# Substitutions in a nanobody against a DUF6894 protein

A glutamine in a loop of the target, a DUF6894 domain-containing protein from an Alphaproteobacteria bacterium, is met by both CDR1 and CDR2 of the starting nanobody (VHH). The binder also lies along the strand that follows this loop, while its CDR3 reaches across to neighbouring strands.

Target sequence: MPRFYINFRNRDEKSKHNVLAKDDEGIDVADLEEARKAALISAREIVADNVKSGATLLLVTVVITDDSGQAVMTIPVKDVLPEPLKH

Starting binder: QVKLQESGGGLVQPGESLTLSCAVSVRAVKNLLLGWYRQAPGKQREMVASINTKGTIYYLDSVKGRFTVSRDNTKNTVKLQMNSLKPEDTAIYYCNAVIMDDDDVDEYWGQGTQVTVSS

The two are predicted to dock like this:
């Protein structure tokens, strides 16, 4: 099974700098679509925790990398959340 | 600095083909993801296809078998061949570049090119 790494790019709202939380462990899944699904689950948990705790280090982008460290997909935080009802 | 310029959009009939092209002005980097996204009116932007420096490719399920992404490394050009076009493929198509360096990620977008498939 290929291994993918689910990395989280966060924004520190105090400093306005990005902070990349790299995944050193990875997950073994069948393909990139399965990695995307796992990443969405993890990202939703992070967003929920940020809201609950009032965090100032907020998720901006999920970056999926392969075992060579190459980026293979990004998921912006807006695609992690349910589609908004407003236009 | 990275600059992206899309071309090749237009108005076509169902079942016809288009080739989108994106000229990418980027320094040589080891970890570059190039992709195509689309956004139809009133919908979220969705990833259509991507290709990275090692040639790993992703396709949105609804375009598999119809769309082909390719990259010309010598010209820093990414292309999207769109065959068997359907009205639901109507959208603005954006070229996207992601550069992952050490502890940061940079993301760049083109201006978009309109693809319209008449019903």
């Amino acid at each position: 099974m290929p291994r993918f790494y689910i990395n989280f790019r966060n924004r520190d709202e105090k400093s306005k700098h990005n902070v990349l939380a790299k995944d050193d462990e990875g997950i073994d899944v069948a393909d990139l679509e399965e990695a995307r699904k796992a990443a969405l689950i993890s990202a939703r948990e992070i967003v929920a925790d940020n809201v609950k705790s009032g965090a100032t280090l907020l998720l901006v982008t999920v970056v999926i990398t392969d075992d060579s460290g190459q980026a293979v997909m990004t998921i912006p935080v807006k695609d992690v959340l349910p589609e908004p009802l407003k236009h | 600095q990275v600059k992206l310029q899309e071309s090749g959009g237009g108005l076509v009939q169902p079942g016809e083909s288009l080739t989108l092209s994106c000229a990418v002005s980027v320094r040589a980097v080891k970890n570059l993801l190039l992709g195509w996204y689309r956004q139809a009116p009133g919908k979220q932007r969705e990833m259509v296809a991507s290709i990275n420096t090692k040639g790993t490719i992703y396709y949105l399920d609804s375009v598999k078998g119809r769309f082909t992404v390719s990259r010309d490394n010598t010209k820093n050009t990414v292309k999207l061949q769109m065959n068997s076009l359907k009205p639901e493929d109507t959208a603005i198509y954006y070229c996207n570049a992601v550069i992952m360096d050490d502890d940061d990620v940079d993301e760049y977008w083109g201006q978009g090119t309109q693809v319209t498939v008449s019903s």

All structures and outcomes here are computed, and none has been checked by experiment. Numbering is sequential along each chain, with no antibody scheme applied. Each step modifies the parent sequence, meaning the best design so far, and is compared with it.

## Step 1: N to Q at position 31, K to Y at 54, Y to R at 58, V to N at 98

In CDR1, N31 hydrogen-bonds to the backbone of target G69 and A71 and, like K54 in CDR2, rests against the loop glutamine, Q70. Binder Y58 covers target L32 and M73, and V98 meets target T74. The substitutions are predicted to diminish binding sharply. No reliable pose emerges, possibly because polar groups replace two packing side chains.

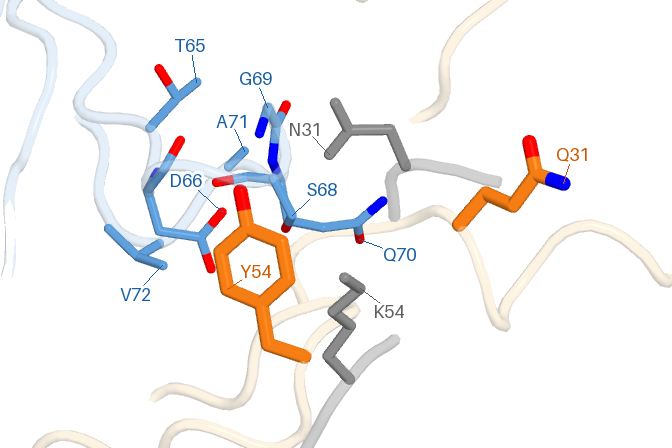
K to Y at position 54 and N to Q at 31, overlaid on the parent pose near target G69, Q70 and A71, with old side chains gray, new ones orange and target residues blue. Throughout, dashed lines are the polar contacts of just the one model drawn; some don't hold up in repeat predictions, and the text doesn't count them.

## Step 2: T to N at position 53, K to G at 54, T to Y at 56, D to Y at 103

In CDR2, T53 grazes target Q70, K54 leans on it, and T56 touches target V72. D103 in CDR3 brushes target L20. The variant comes out ahead in the prediction and becomes the parent sequence.

Y56 now spans target F4, L32 and V72, and binder N52 gains a hydrogen bond to target D66. The other new residues make only glancing contact. An aromatic ring covering a hydrophobic patch is a plausible explanation, though no substitution is tested alone.

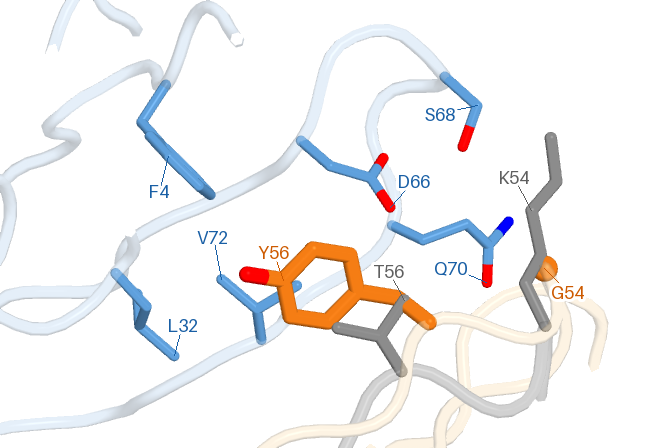
T to Y at position 56 and K to G at 54, with target F4, L32, Q70 and V72.

## Step 3: D to G at position 101

D101 in CDR3 only skims target L20. Its replacement is predicted to destabilize the complex. Binder N52 loses its bond to target D66, binder D102 loses its salt bridge to target K22, and framework R45 nears the like-charged target K78. Glycine may loosen the loop that positions D102.

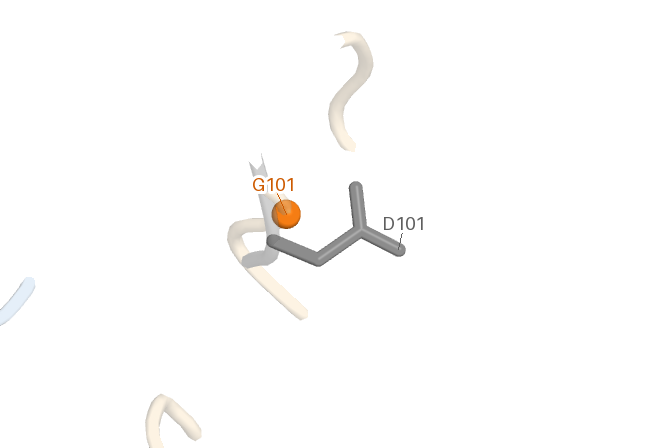
D to G at position 101, with no target residue near enough to draw.

## Step 4: L to Y at position 33, N to Q at 52, N to H at 53, Y to R at 56

L33 in CDR1 lies over target A71, V72 and M73. Binder N52 bonds to target D66 and A71, N53 grazes Q70, and Y56 covers the hydrophobic patch. This set comes out far behind in the prediction. R56 forms salt bridges with target D66 and D67, but the binder shifts and CDR1 loses bonds to G69 and Q70. The new polar contacts apparently cannot compensate.

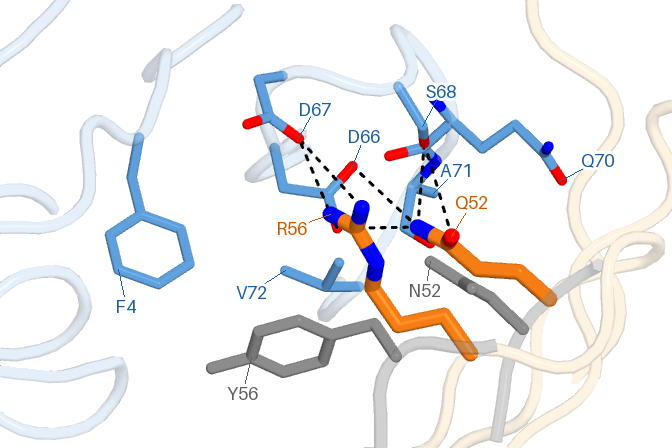
N to Q at position 52 and Y to R at 56, with target F4, D66, D67 and Q70.

## Step 5: S to H at position 50, D to L at 102, D to F at 104, V to N at 105

Binder S50 lightly touches target V72. In CDR3, D102 and D104 pair with target K22 and R9, while V105 contacts target V63 and bonds to R9 through its backbone. The changes are predicted to destabilize the complex severely. The pose becomes uncertain, perhaps because both salt bridges and a nonpolar contact are sacrificed together.

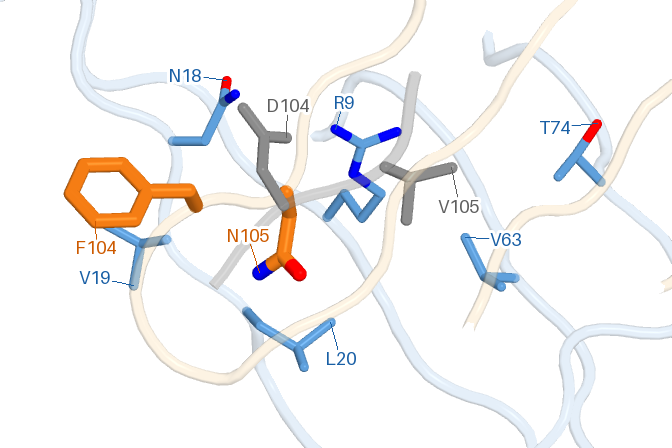
V to N at position 105 and D to F at 104, with target R9, N18 and V63.

## Step 6: N to S at position 31

Binder N31 holds the target backbone at both G69 and A71. Serine is predicted to diminish binding. It keeps the A71 bond and the Q70 contact but loses G69, probably because a short hydroxyl cannot bridge the loop as the amide does.

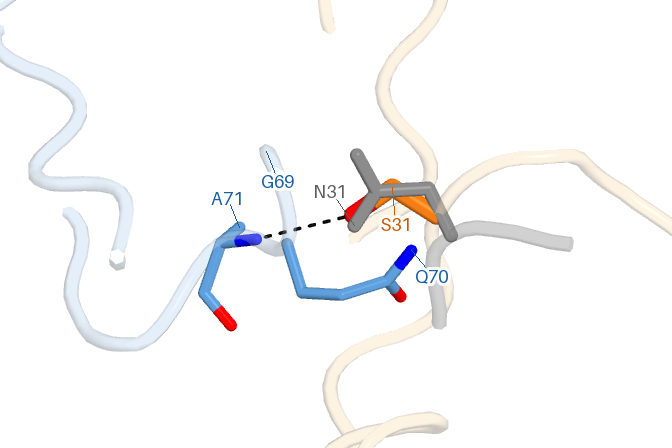
N to S at position 31, with target G69, Q70 and A71.

## Step 7: D to T at position 101

Binder D101 sits at the fringe of target L20. With threonine, predicted binding is essentially unchanged, and the parent sequence stays. The faint contact persists. The charge thus seems dispensable, which supports flexibility as the trouble with glycine.

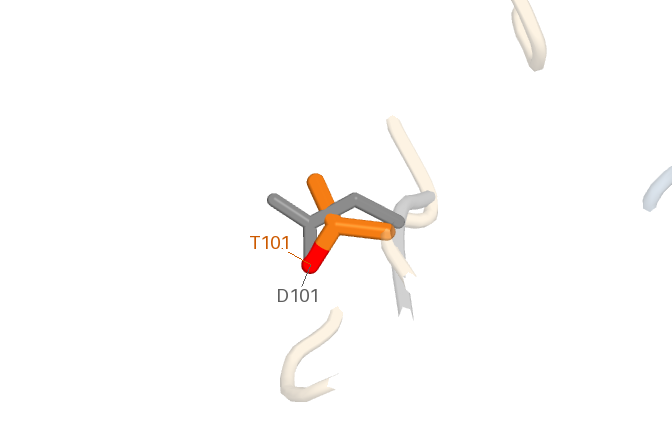
D to T at position 101, with no target residue within drawing range.

## Step 8: L to R at position 33, N to S at 52, Y to N at 58, D to E at 104

On the target, A71 to M73 support binder L33, D66 and A71 bond to N52, L32 meets Y58, and R9 and N18 hold D104. The prediction puts this variant far behind. It has no dependable placement; forcing arginine's charge against a nonpolar stretch is one possible cause.

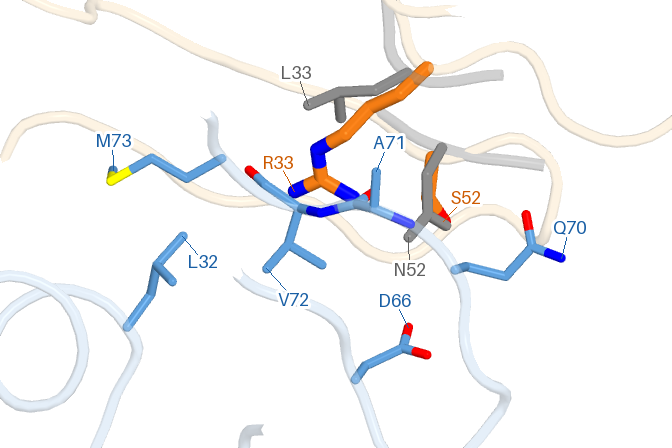
L to R at position 33 and N to S at 52, overlaid on the parent pose near target D66, A71, V72 and M73.

## Step 9: L to D at position 33, N to D at 52, N to S at 53, Y to R at 56

Binder L33 and Y56 both contact target V72, while N52 bonds to target D66 and N53 brushes Q70. These substitutions are predicted to diminish binding greatly. No clear pose forms. Two hydrophobic contacts become charged, and D52 may repel target D66.

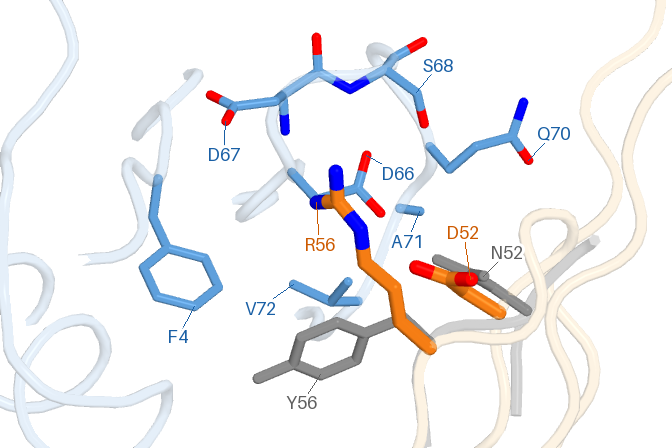
Y to R at position 56 and N to D at 52, overlaid on the parent pose near target F4, D66 and V72.

## Step 10: V to Y at position 105

Binder V105 fits against target V63, its backbone bonded to target R9. This single substitution is predicted to destabilize the complex drastically. The binder can no longer be placed with confidence, suggesting that the ring is too large for the space valine occupies.

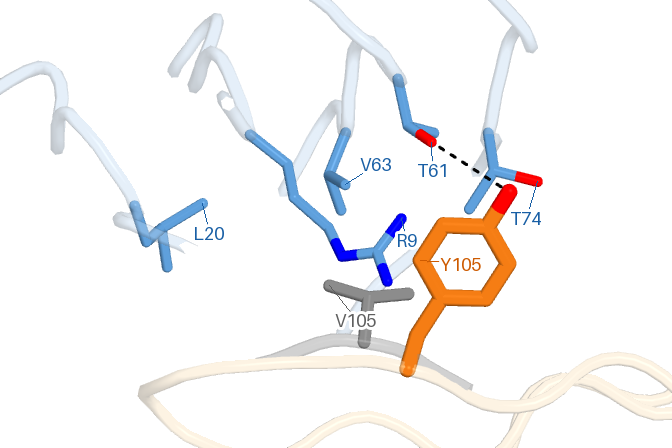
V to Y at position 105, with target R9, L20 and V63.

## Step 11: E to T at position 107

E107, late in CDR3, hydrogen-bonds to target T74. Threonine is predicted to boost binding and joins the parent sequence. It hardly reaches T74, so the contacts do not explain the gain.

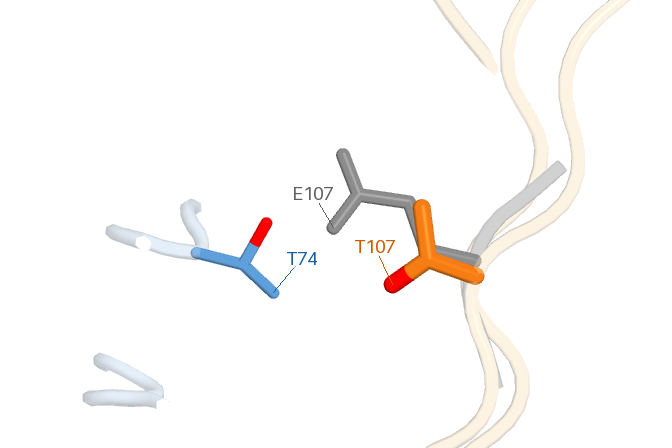
E to T at position 107, with target T74.

## Step 12: A to P at position 28, N to T at 53, Y to T at 56, Y to D at 103

A28 in CDR1 has no lasting contact. Binder N53 skims target Q70, Y56 covers F4 and V72, and Y103 brushes N18 to L20. The variant comes out far behind in the prediction. T56 leaves the hydrophobic patch, binder N52 loses target D66, and binder M100 loses target V63. Lost aromatic packing may matter, though the proline could also contribute.

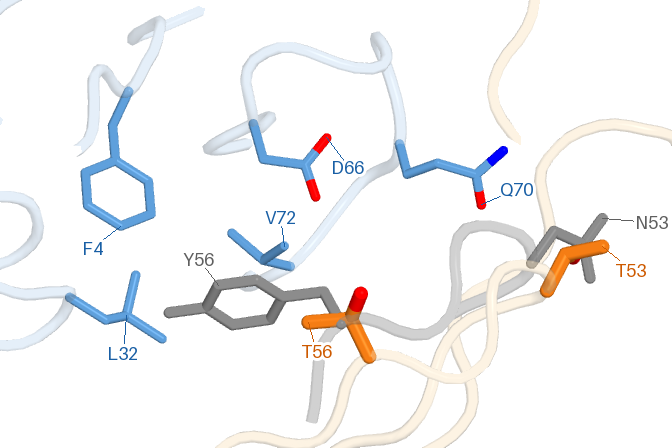
Y to T at position 56 and N to T at 53, with target F4, D66, Q70 and V72.

## Step 13: L to F at position 32, L to M at 33, Y to K at 56, D to A at 101

The binder's own L32 grazes target Q70, and D101 grazes L20 and K22. Binder L33 and Y56 together cover target A71, V72 and F4. The combination is predicted to diminish binding steeply. K56 pairs with target D66, but M33 retains only A71, and CDR1 loses bonds to G69 and Q70. Again, a salt bridge seems a poor exchange for packing.

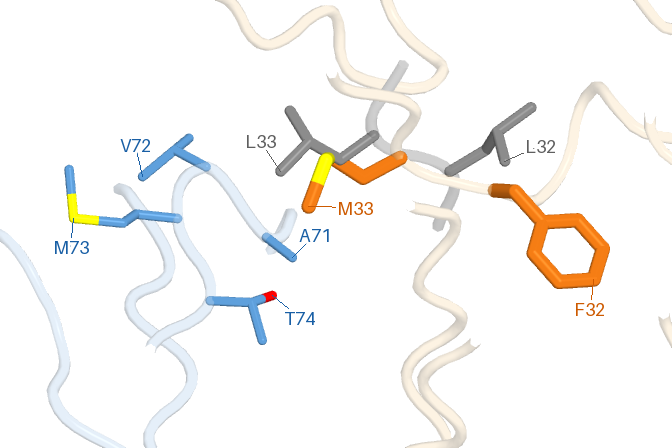
L to M at position 33 and L to F at 32, with target A71 to T74.

## Step 14: Y to T at position 56, D to T at 101, Y to D at 103, T to E at 107

Binder Y56 rests on target F4 and V72, D101 and Y103 skim L20, and T107 skims T74. In the prediction, this variant comes out behind. T56 keeps target V72 and bonds to D66 but misses F4, while E107 regains T74. Undoing step 11 could account for the decline, leaving the tyrosines' share unresolved.

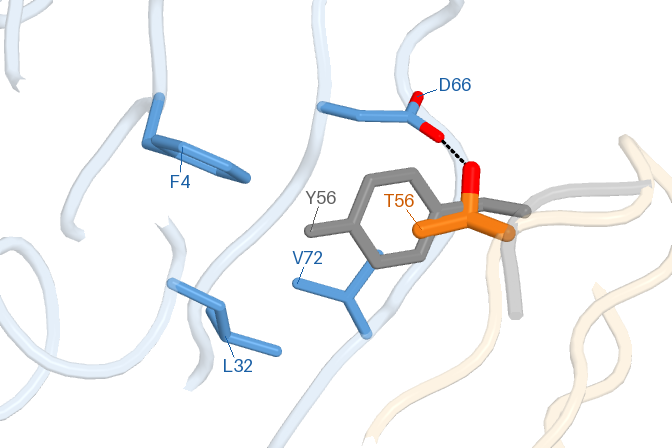
Y to T at position 56, with target F4, L32, D66 and V72.

## Step 15: L to S at position 33, S to F at 50, V to I at 98, D to T at 102

Binder L33 covers target A71 and V72, S50 brushes V72, V98 meets T74, and D102 pairs with K22. The set is predicted to destabilize the complex greatly. In a shifted pose, F50 reaches target V72 and I98 spans A71 to T74, but the K22 salt bridge and the hydrogen bonds of binder K30 and N31 vanish. Added bulk may push CDR1 out of register.

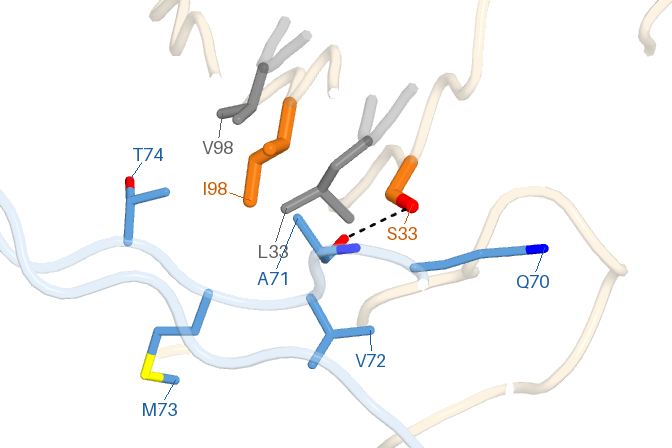
V to I at position 98 and L to S at 33, with target Q70 to T74.

## Step 16: T to I at position 107

Binder T107 makes marginal contact with target T74. Isoleucine comes out about level in the prediction and is not carried forward. It packs against T74, and binder Y56 regains target L32, but this extra contact appears to add little.

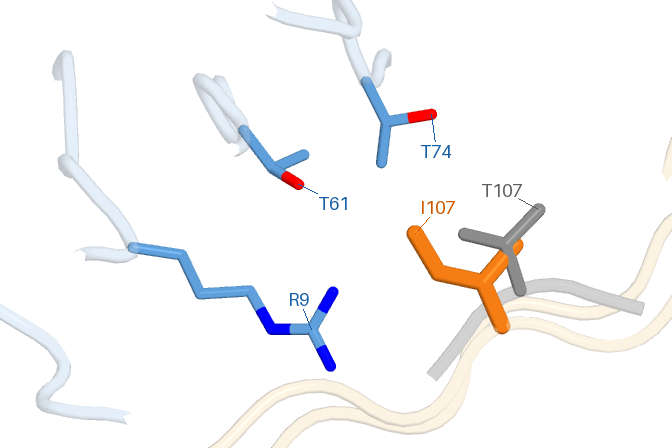
T to I at position 107, with target R9, T61 and T74.

## Step 17: V to T at position 105

Binder V105 offers its side chain to target V63 and its backbone to R9. The similarly shaped threonine is predicted to diminish binding. It keeps V63 and bonds to R9, which now also engages the backbone of binder residues 101 to 103, but both CDR3 salt bridges disappear. The hydroxyl may favor a less useful loop arrangement.

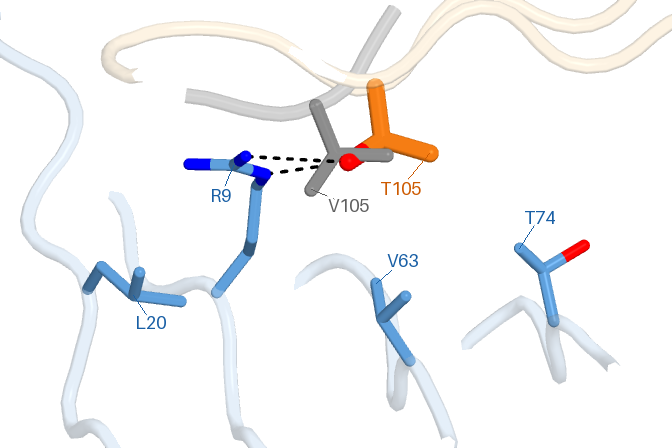
V to T at position 105, with target R9, L20 and V63.

## Step 18: K to T at position 30, N to L at 31, N to E at 53, V to E at 105

Binder K30 and N31 bond to the target's Q70 loop, N53 grazes it, and V105 meets target V63 and R9. The variant falls far behind in the prediction, without a trustworthy pose. Leucine cannot make the amide's hydrogen bonds and glutamate puts charge beside V63, so both regions probably suffer.

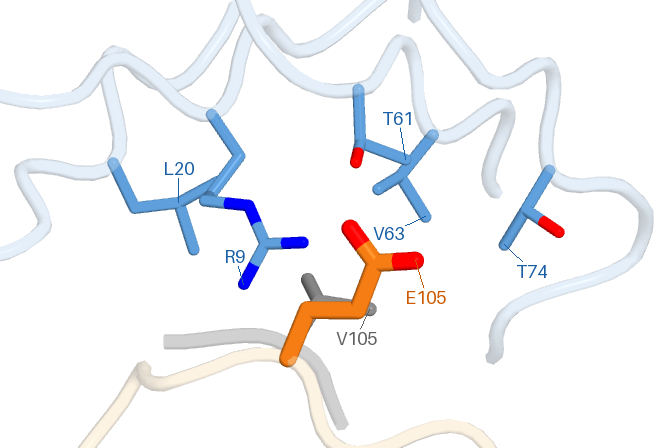
V to E at position 105, overlaid on the parent pose near target R9, L20 and V63.

## Step 19: L to F at position 33, Y to L at 58, V to S at 98, D to H at 104

Binder L33 contacts target A71 and V72, Y58 meets target L32, V98 meets T74, and D104 engages R9 and N18. Together the substitutions are predicted to destabilize the complex severely. The pose is unresolved; altered packing and removal of the acid facing R9 are both plausible causes.

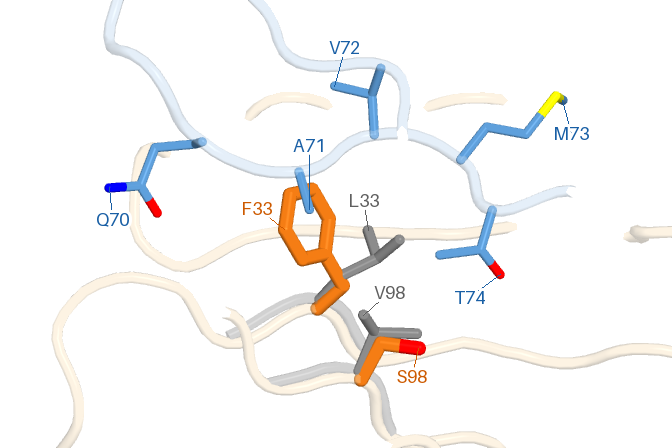
L to F at position 33 and V to S at 98, overlaid on the parent pose near target Q70 to T74.

## The resulting design

The best design comes from step 11 and is far ahead of the start in the prediction. It carries T to N at position 53, K to G at 54, T to Y at 56, D to Y at 103 and E to T at 107. Confidence in its modelled interface is moderate.

Final sequence: QVKLQESGGGLVQPGESLTLSCAVSVRAVKNLLLGWYRQAPGKQREMVASINNGGYIYYLDSVKGRFTVSRDNTKNTVKLQMNSLKPEDTAIYYCNAVIMDDYDVDTYWGQGTQVTVSS

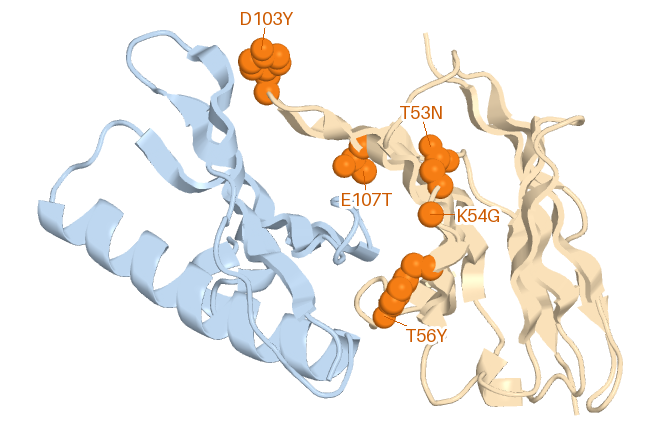
The final complex, with the target pale blue, the binder pale orange and side chains that differ from the start as orange spheres.

## What this target wants from a binder

Around the target's Q70 loop, the predictions favor well-placed hydrogen bonds. Asparagine at binder position 31 bridges target G69 and A71 where serine does not, the K30 backbone holds Q70, and N52 links D66 and A71.

Alongside, they favor nonpolar packing: binder L33 on target A71 and V72, Y56 on F4 and V72, Y58 on L32, M47 on M73, V98 on T74, and M100 on V63 and T65. These preferences rest on modelled contacts or grouped substitutions, so each is tentative.

In CDR3, they favor a small nonpolar valine at 105, with acids at 102 and 104 facing target K22 and R9. Threonine or isoleucine suits position 107 better than glutamate. The predictions argue against bulk or polarity at 105, glycine at 101, and combinations that put charge at 33 or 56 or gain contacts at the expense of CDR1's hydrogen bonds.